The target is a DUF4440 domain-containing protein from Alphaproteobacteria.

Target sequence: MTQSSHLATLSDLNHNYVRSVDQADVKWFDQHLAQDFMNINPDGSRLDRAGFLAQIGRGSVVKEIREHDVKIRLLGDYAVIHARTSYQKPDGTEGAGWYTDDWQLRPEGWRCVSAHVSRS

Starting binder, a 94-residue minibinder and the first template: SRIERIRRLIAIADELERLLGEIEDEEDERRVAELILRVIKEVKREARKVPRSSPDREVVQDWYAQYGQYNAYADSPEEVLAVWRELARQRRRR

Predicted complex (target, then binder):
Amino acid sequence: MTQSSHLATLSDLNHNYVRSVDQADVKWFDQHLAQDFMNINPDGSRLDRAGFLAQIGRGSVVKEIREHDVKIRLLGDYAVIHARTSYQKPDGTEGAGWYTDDWQLRPEGWRCVSAHVSRS
Amino acid sequence: SRIERIRRLIAIADELERLLGEIEDEEDERRVAELILRVIKEVKREARKVPRSSPDREVVQDWYAQYGQYNAYADSPEEVLAVWRELARQRRRR
Repeated sequence: MTQSSHLATLSDLNHNYVRSVDQADVKWFDQHLAQDFMNINPDGSRLDRAGFLAQIGRGSVVKEIREHDVKIRLLGDYAVIHARTSYQKPDGTEGAGWYTDDWQLRPEGWRCVSAHVSRS
Repeated sequence: SRIERIRRLIAIADELERLLGEIEDEEDERRVAELILRVIKEVKREARKVPRSSPDREVVQDWYAQYGQYNAYADSPEEVLAVWRELARQRRRR
């Protein structure tokens, strides 16, 4: 497996992560989150895997979530993804944020082990 | 106890959210949304004090999952209403 093949895979995973938040695709997350996954929401709340899946399943009240300025840092069998988000808030105004996601290559493939989200 | 207080506050937020579905007057809606916002902020303040290793963490995680959209996107009664309307709209499609 080459470095550029991993980068292509991680790029696809990053896009699908954002799509899955937007579309409440719990199945995709169930397939790609590590069993020890932890998430930090913009309000500082911390969710484990089960809590995050439940949060996703309730749906997103923001629309047109898009990732921008994506930077993937491949560090052997570990990767860190930084990106900026944009979305439309329920009141029609624009929202923005940043995230840092950590991925690890496991026997079953790349799995997200950590996510940290902020809003601006 | 703290966890009992959190559970009671969540129950209050749940009832206020249901009440919103019964209100037609816009000013009454805003007043109820203001109450929801206050209760949500109090739950968040109390939830931050629950240790990560506590068996009570499950209650806190369930609450964050349930009220996460409000916590993420609502800092005013108007924003609470916007979130609530979108969640209500989504529930009708299911």

Every structure here, and everything called a binding effect, is a computed prediction and not a measurement.

### Candidate 1: p.Asp14Glu and p.Gln90Leu

This candidate carried two swaps, one in binder helix 1 and one in helix 4. It scored far above the starting design and became the new template. Asp14 had no steady contact with the target, and neither did Glu14, which keeps the negative charge. At position 90, the glutamine side chain had hydrogen-bonded to the backbone of target Ser60; the leucine packed against Gly59 instead. Nearby, binder Glu86 gained a salt bridge with target Lys63, Asn71 gained a hydrogen bond to Asp43, and Val83 shifted its packing from Val61 to Pro90. A nonpolar side chain may suit the packing at Gly59 better than a polar one, but the swaps were made together, so neither can be given the credit.

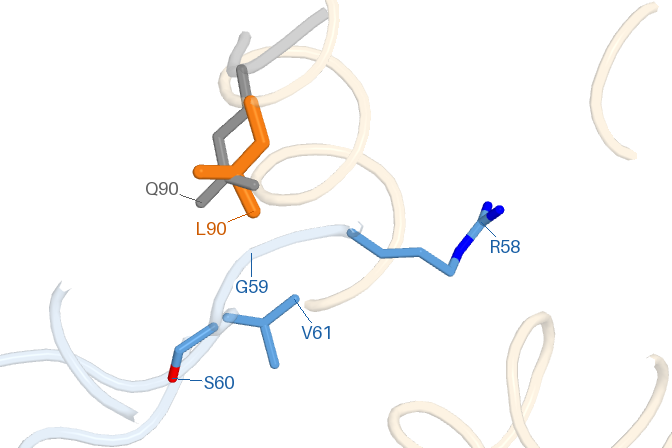
Close-up of p.Gln90Leu with target residues Arg58, Gly59, Ser60 and Val61; the old side chain is gray, the new one orange and the target's residues blue. In every panel, a dashed line is a polar contact in that particular model; the text goes by what most predictions agree on, which may be fewer bonds.

### Candidate 2: p.Leu87Val

Trimming this helix 4 residue left predicted binding about level with the template, which stayed in place. Leu87 packed against target Val61, whereas the shorter Val87 made only marginal contact with it. Since the prediction hardly moved, that piece of nonpolar packing probably contributes little by itself.

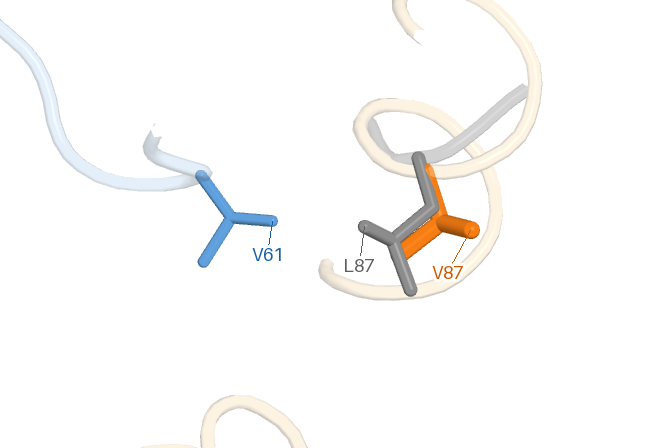
Close-up of p.Leu87Val beside target residue Val61.

### Candidate 3: p.Val83Ala

With alanine at position 83, also in helix 4, the candidate came out far behind in the prediction, and the template was kept. Val83 had packed against target Pro90; Ala83 packed against Val61 instead. Changes spread beyond the swap: Glu86 lost its packing on Pro90, Ala65 its packing on Gln55, and Asn71 its hydrogen bond to Asp43, while Ala72 gained contact with Pro42. The likely reason is size, as alanine offers less nonpolar surface to cover Pro90.

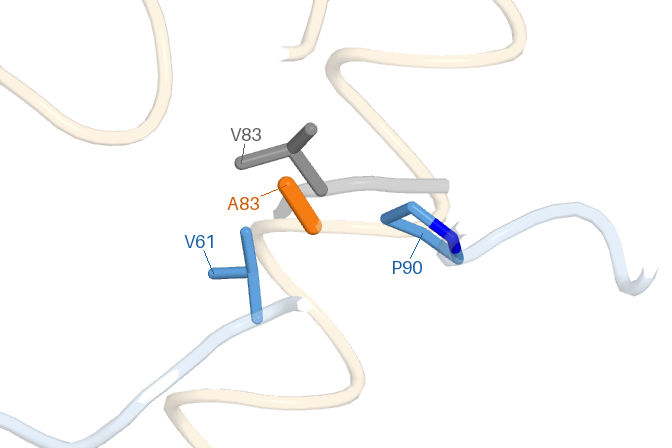
Close-up of p.Val83Ala with target residues Val61 and Pro90.

### Candidate 4: p.Ala65Val

Here the swap added bulk in the middle of helix 3. Predicted binding was stronger than the template's, and Val65 was carried forward. Ala65 had packed on target Gln55. Val65 packed on Gly51 and Ala54, and its backbone formed a hydrogen bond to Arg58. Binder Gln61 also gained packing on Gly51 and a hydrogen bond to Asp48, though Gln66 lost its packing on Arg58. A plausible reading is that the larger nonpolar side chain better covers the small residues Gly51 and Ala54.

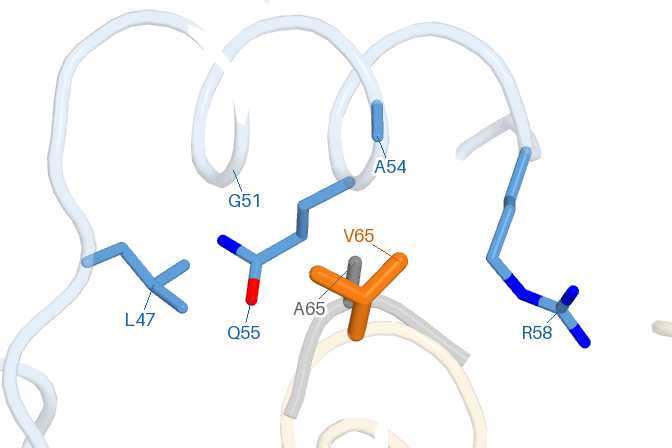
Close-up of p.Ala65Val with target residues Leu47, Gly51, Ala54, Gln55 and Arg58.

### Candidate 5: p.Arg48Gln

Exchanging a charged residue for a neutral one in helix 2 made next to no difference to the score, so the template stood. Arg48 had only a slight contact with target Asp43, and Gln48 had no steady contact at all. Opposite charges attract, yet this pairing was probably too loose to matter much.

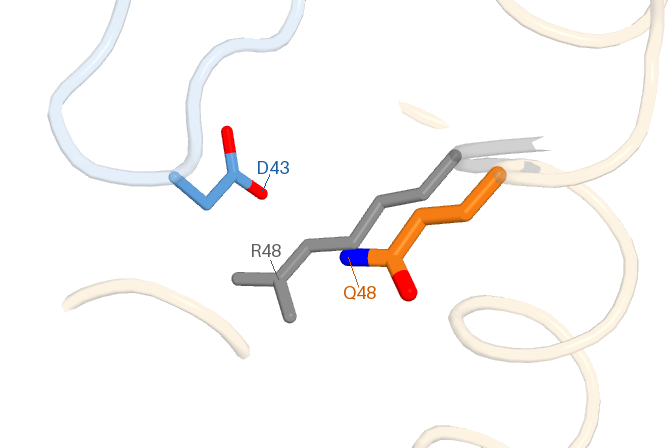
Close-up of p.Arg48Gln near target residue Asp43.

### Candidate 6: p.Leu90Val and p.Arg94Tyr

Two swaps at the binder's C-terminal end produced a score about equal to the template's, and neither was kept. Val90 packed on target Gly59 just as Leu90 had. Arg94, in the terminal loop, had hydrogen-bonded through its side chain to the backbone of Gly57; Tyr94 did the same to the backbone of Gln23 and also packed on Ala24. Binder Tyr73 gained packing on Pro90. The contacts at position 94 were exchanged rather than lost, which may be why the total held steady, although the separate effects remain unknown.

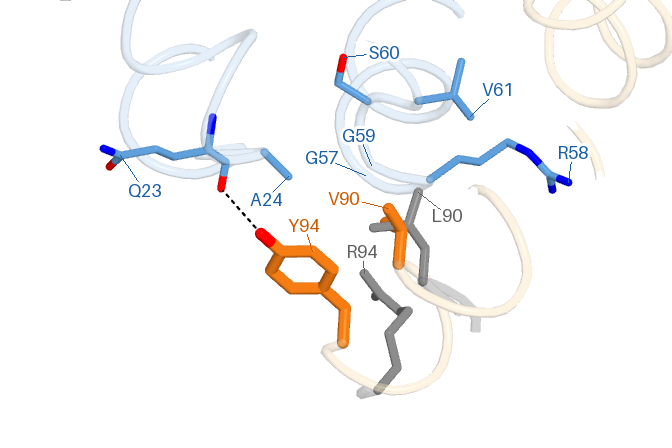
Close-up of p.Leu90Val and p.Arg94Tyr with target residues Gln23, Ala24, Gly57, Arg58, Gly59, Ser60 and Val61.

### Candidate 7: p.Gln66Asn and p.Ala72Glu

Both swaps lay in helix 3. Together they put the candidate far below the template, which was retained. The backbone of Gln66 had hydrogen-bonded to target Arg58; Asn66 kept a hydrogen bond to that residue. The backbone of Ala72 had hydrogen-bonded to Arg119, and this was lost with Glu72, which sat close to the like-charged Asp43. Val65 also gave up its packing on Gly51 and its backbone hydrogen bond to Arg58, gaining contact with Gln55. Repulsion between Glu72 and Asp43 is a reasonable suspect, but this pair of swaps cannot show which one did the harm.

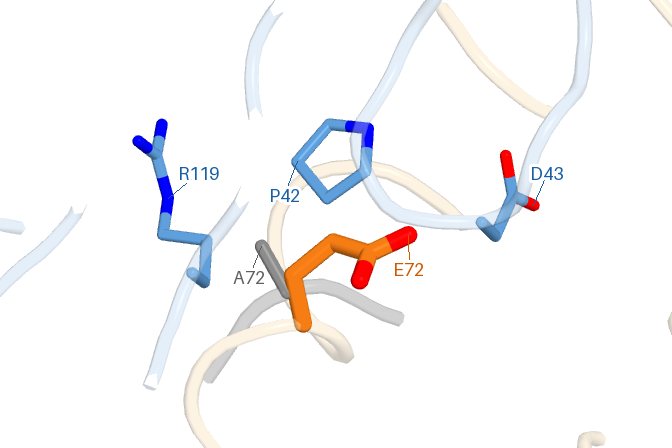
Close-up of p.Ala72Glu with target residues Pro42, Asp43 and Arg119.

### Candidate 8: p.Ala72Gln

This time position 72 received a neutral polar side chain, with Gln66 left as it was. The candidate scored above the template and replaced it. Ala72 had offered only its backbone hydrogen bond to target Arg119. Gln72 kept that bond, added a second hydrogen bond to Arg119 through its side chain, and packed on Pro42. An uncharged polar side chain seems well suited here: it can bond with Arg119 without bringing a negative charge near Asp43.

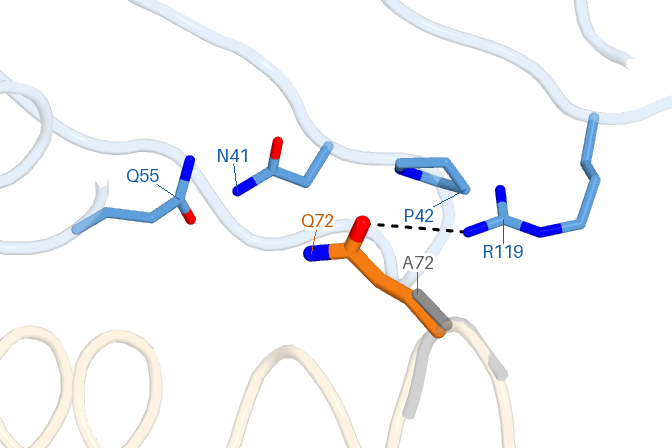
Close-up of p.Ala72Gln with target residues Asn41, Pro42, Gln55 and Arg119.

### Candidate 9: p.Glu58Ala

Removing this negative charge from helix 3 gave a prediction level with the template, which did not change. Neither Glu58 nor Ala58 had a steady contact with the target. The backbone hydrogen bond from Gln66 to target Arg58 disappeared, with no clear effect on the score.

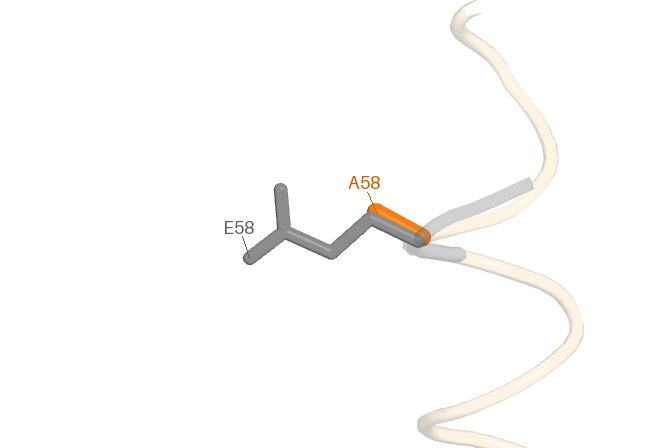
Close-up of p.Glu58Ala, with no target residue near enough to be drawn.

### Candidate 10: p.Gln66Arg

Predicted binding was about as strong as before with arginine at position 66, and the template remained. The backbone of Gln66 had hydrogen-bonded to target Arg58; Arg66 packed against that same residue instead. Two positive charges side by side would normally be unfavorable, but any such cost was not visible in the score.

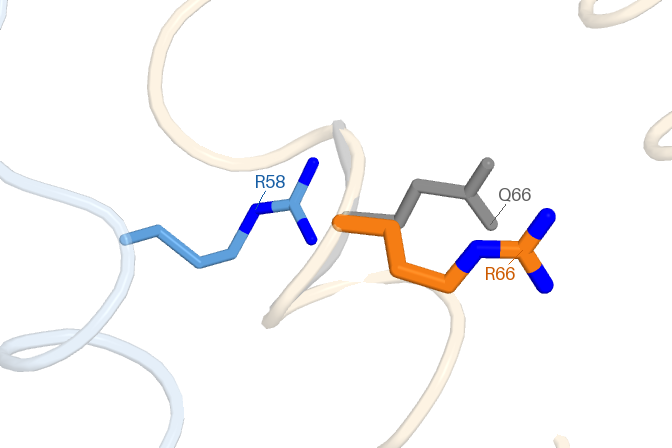
Close-up of p.Gln66Arg with target residue Arg58.

### Candidate 11: p.Ile12Arg

Placing a charged residue in helix 1 where a nonpolar one had been brought no real change in the prediction, and the swap was not carried forward. Position 12 had no steady contact with the target in either form. The backbone hydrogen bond from Gln66 to Arg58 was lost, again without a visible penalty.

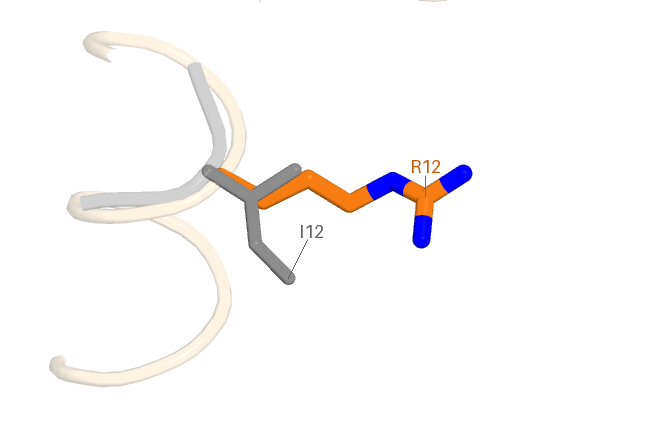
Close-up of p.Ile12Arg, with no target residue near enough to be drawn.

### Candidate 12: p.Glu26Pro and p.Gln66Arg

This pair combined a helix 2 swap with the arginine already tried at position 66. It finished roughly even with the template, which stayed. Position 26 had no steady target contact before or after. Arg66 again packed on target Arg58 in place of the backbone hydrogen bond. Proline often fits poorly within a helix, but the prediction registered no clear cost.

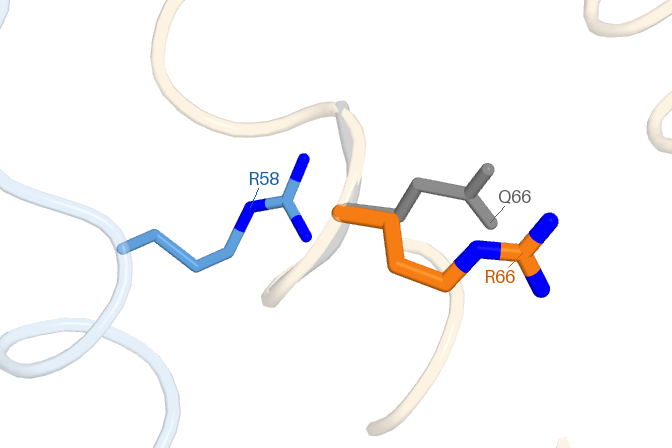
Close-up of p.Gln66Arg, from the candidate that also carried p.Glu26Pro, with target residue Arg58.

### Candidate 13: p.Lys41Arg

One positive residue replaced another in helix 2, and the score was essentially unchanged; the template was kept. Neither Lys41 nor Arg41 made steady contact with the target. With the charge preserved and no contact to alter, a flat result is unsurprising.

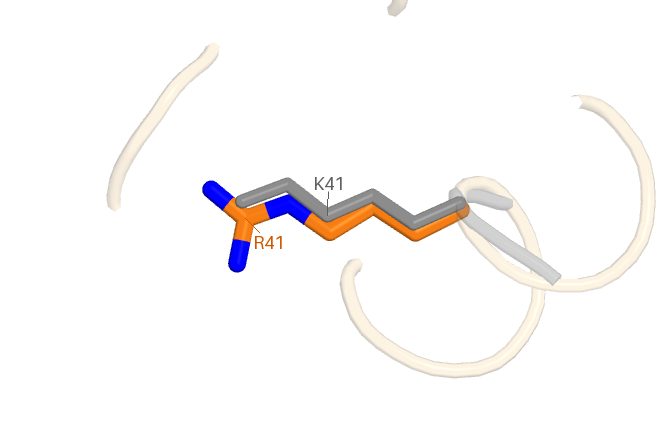
Close-up of p.Lys41Arg, with no target residue near enough to be drawn.

### Candidate 14: p.Glu24Thr

Swapping a negative residue for a neutral one in the loop before helix 2 also left predicted binding much the same, and the template held. Position 24 had no steady target contact with either residue, so the interface offered little for this swap to disturb.

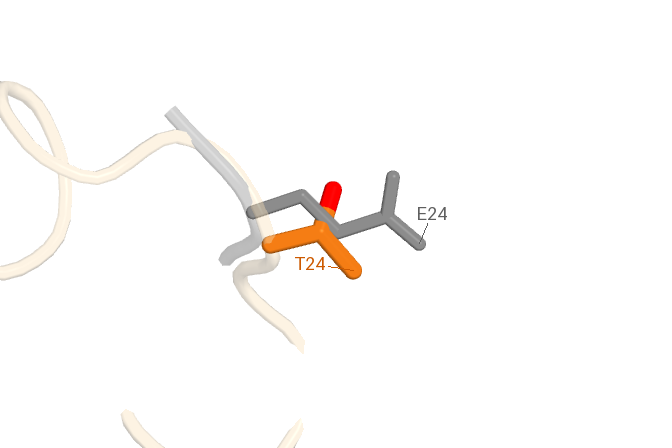
Close-up of p.Glu24Thr, with no target residue near enough to be drawn.

### Candidate 15: p.Glu79Asp

At the start of helix 4, this swap shortened the side chain but kept its charge. The candidate came out neither clearly ahead nor clearly behind, and the template was unchanged. Both Glu79 and Asp79 sat near the like-charged target Asp91. Binder Ala82 lost its packing on Asp91, while Val65 gained packing on Leu47. The unfavorable charge pairing was still there, which fits the lack of improvement.

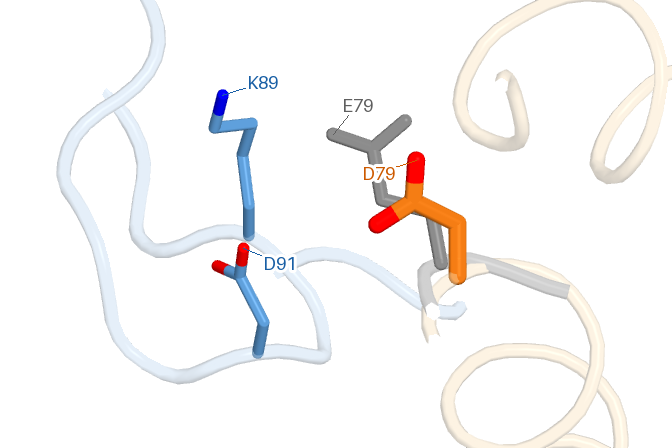
Close-up of p.Glu79Asp with target residues Lys89 and Asp91.

### Candidate 16: p.Arg89Tyr

An aromatic residue in place of this helix 4 arginine gave a score on a par with the template's, so Arg89 was retained. Arg89 had been near the like-charged target Lys63; Tyr89 made no steady contact. The backbone hydrogen bond from Gln66 to Arg58 was lost as well. Relieving the charge clash brought no visible gain, perhaps because the tyrosine added no contact of its own.

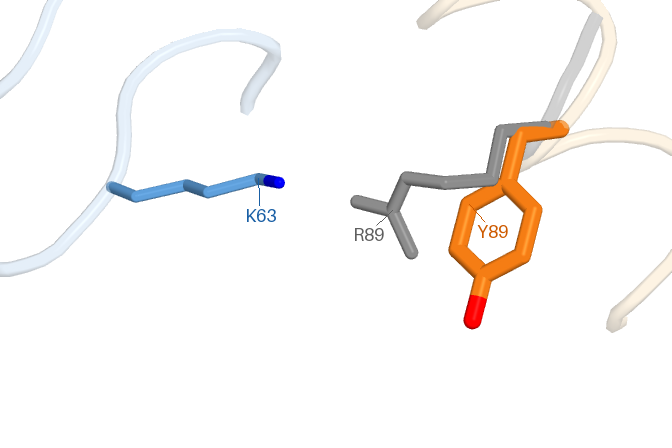
Close-up of p.Arg89Tyr near target residue Lys63.

### The best design

The best design overall was the template left by candidate 8, with p.Asp14Glu, p.Gln90Leu, p.Ala65Val and p.Ala72Gln. Its predicted binding is far stronger than the starting design's, and its predicted interface is confident.

Final binder sequence: SRIERIRRLIAIAEELERLLGEIEDEEDERRVAELILRVIKEVKREARKVPRSSPDREVVQDWYVQYGQYNQYADSPEEVLAVWRELARLRRRR

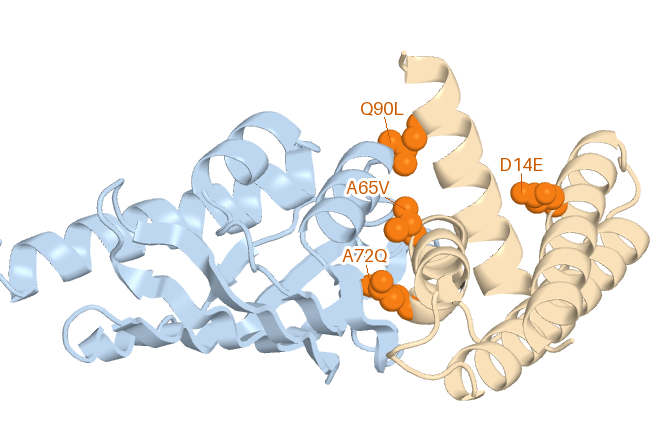
The whole final complex, with the target in pale blue, the binder in pale orange and the side chains that differ from the start as orange spheres.

### What this target wants from a binder

The predictions favor a binder that presents helices 3 and 4 to the target. In helix 3, position 65 wants a nonpolar side chain larger than alanine; valine covers Gly51 and Ala54. Position 72 wants a neutral polar one, and glutamine reaches both Arg119 and Pro42. Glutamate there is best avoided, given Asp43 nearby, although it was tried only alongside p.Gln66Asn. Gln61, Gln69 and Asn71 add hydrogen bonds to the target, and Tyr73 packs on Val61, Val62, Tyr87 and Arg119; these four were never varied.

In helix 4, position 83 needs more bulk than alanine, and valine served well. Position 90 accepts leucine or valine against Gly59. Leucine's advantage over glutamine is likely but unproven, because it arrived with p.Asp14Glu. Position 87 tolerates either leucine or valine. Glu86 is worth keeping for its salt bridge with Lys63.

Position 66 accepts glutamine or arginine, while asparagine remains in doubt. Changing residues near like charges, at positions 79 and 89, gained nothing here. Swaps at positions without steady target contact, namely 12, 24, 41 and 58, also left the prediction about where it was. Further effort is better spent on the surfaces of helices 3 and 4 that face the target.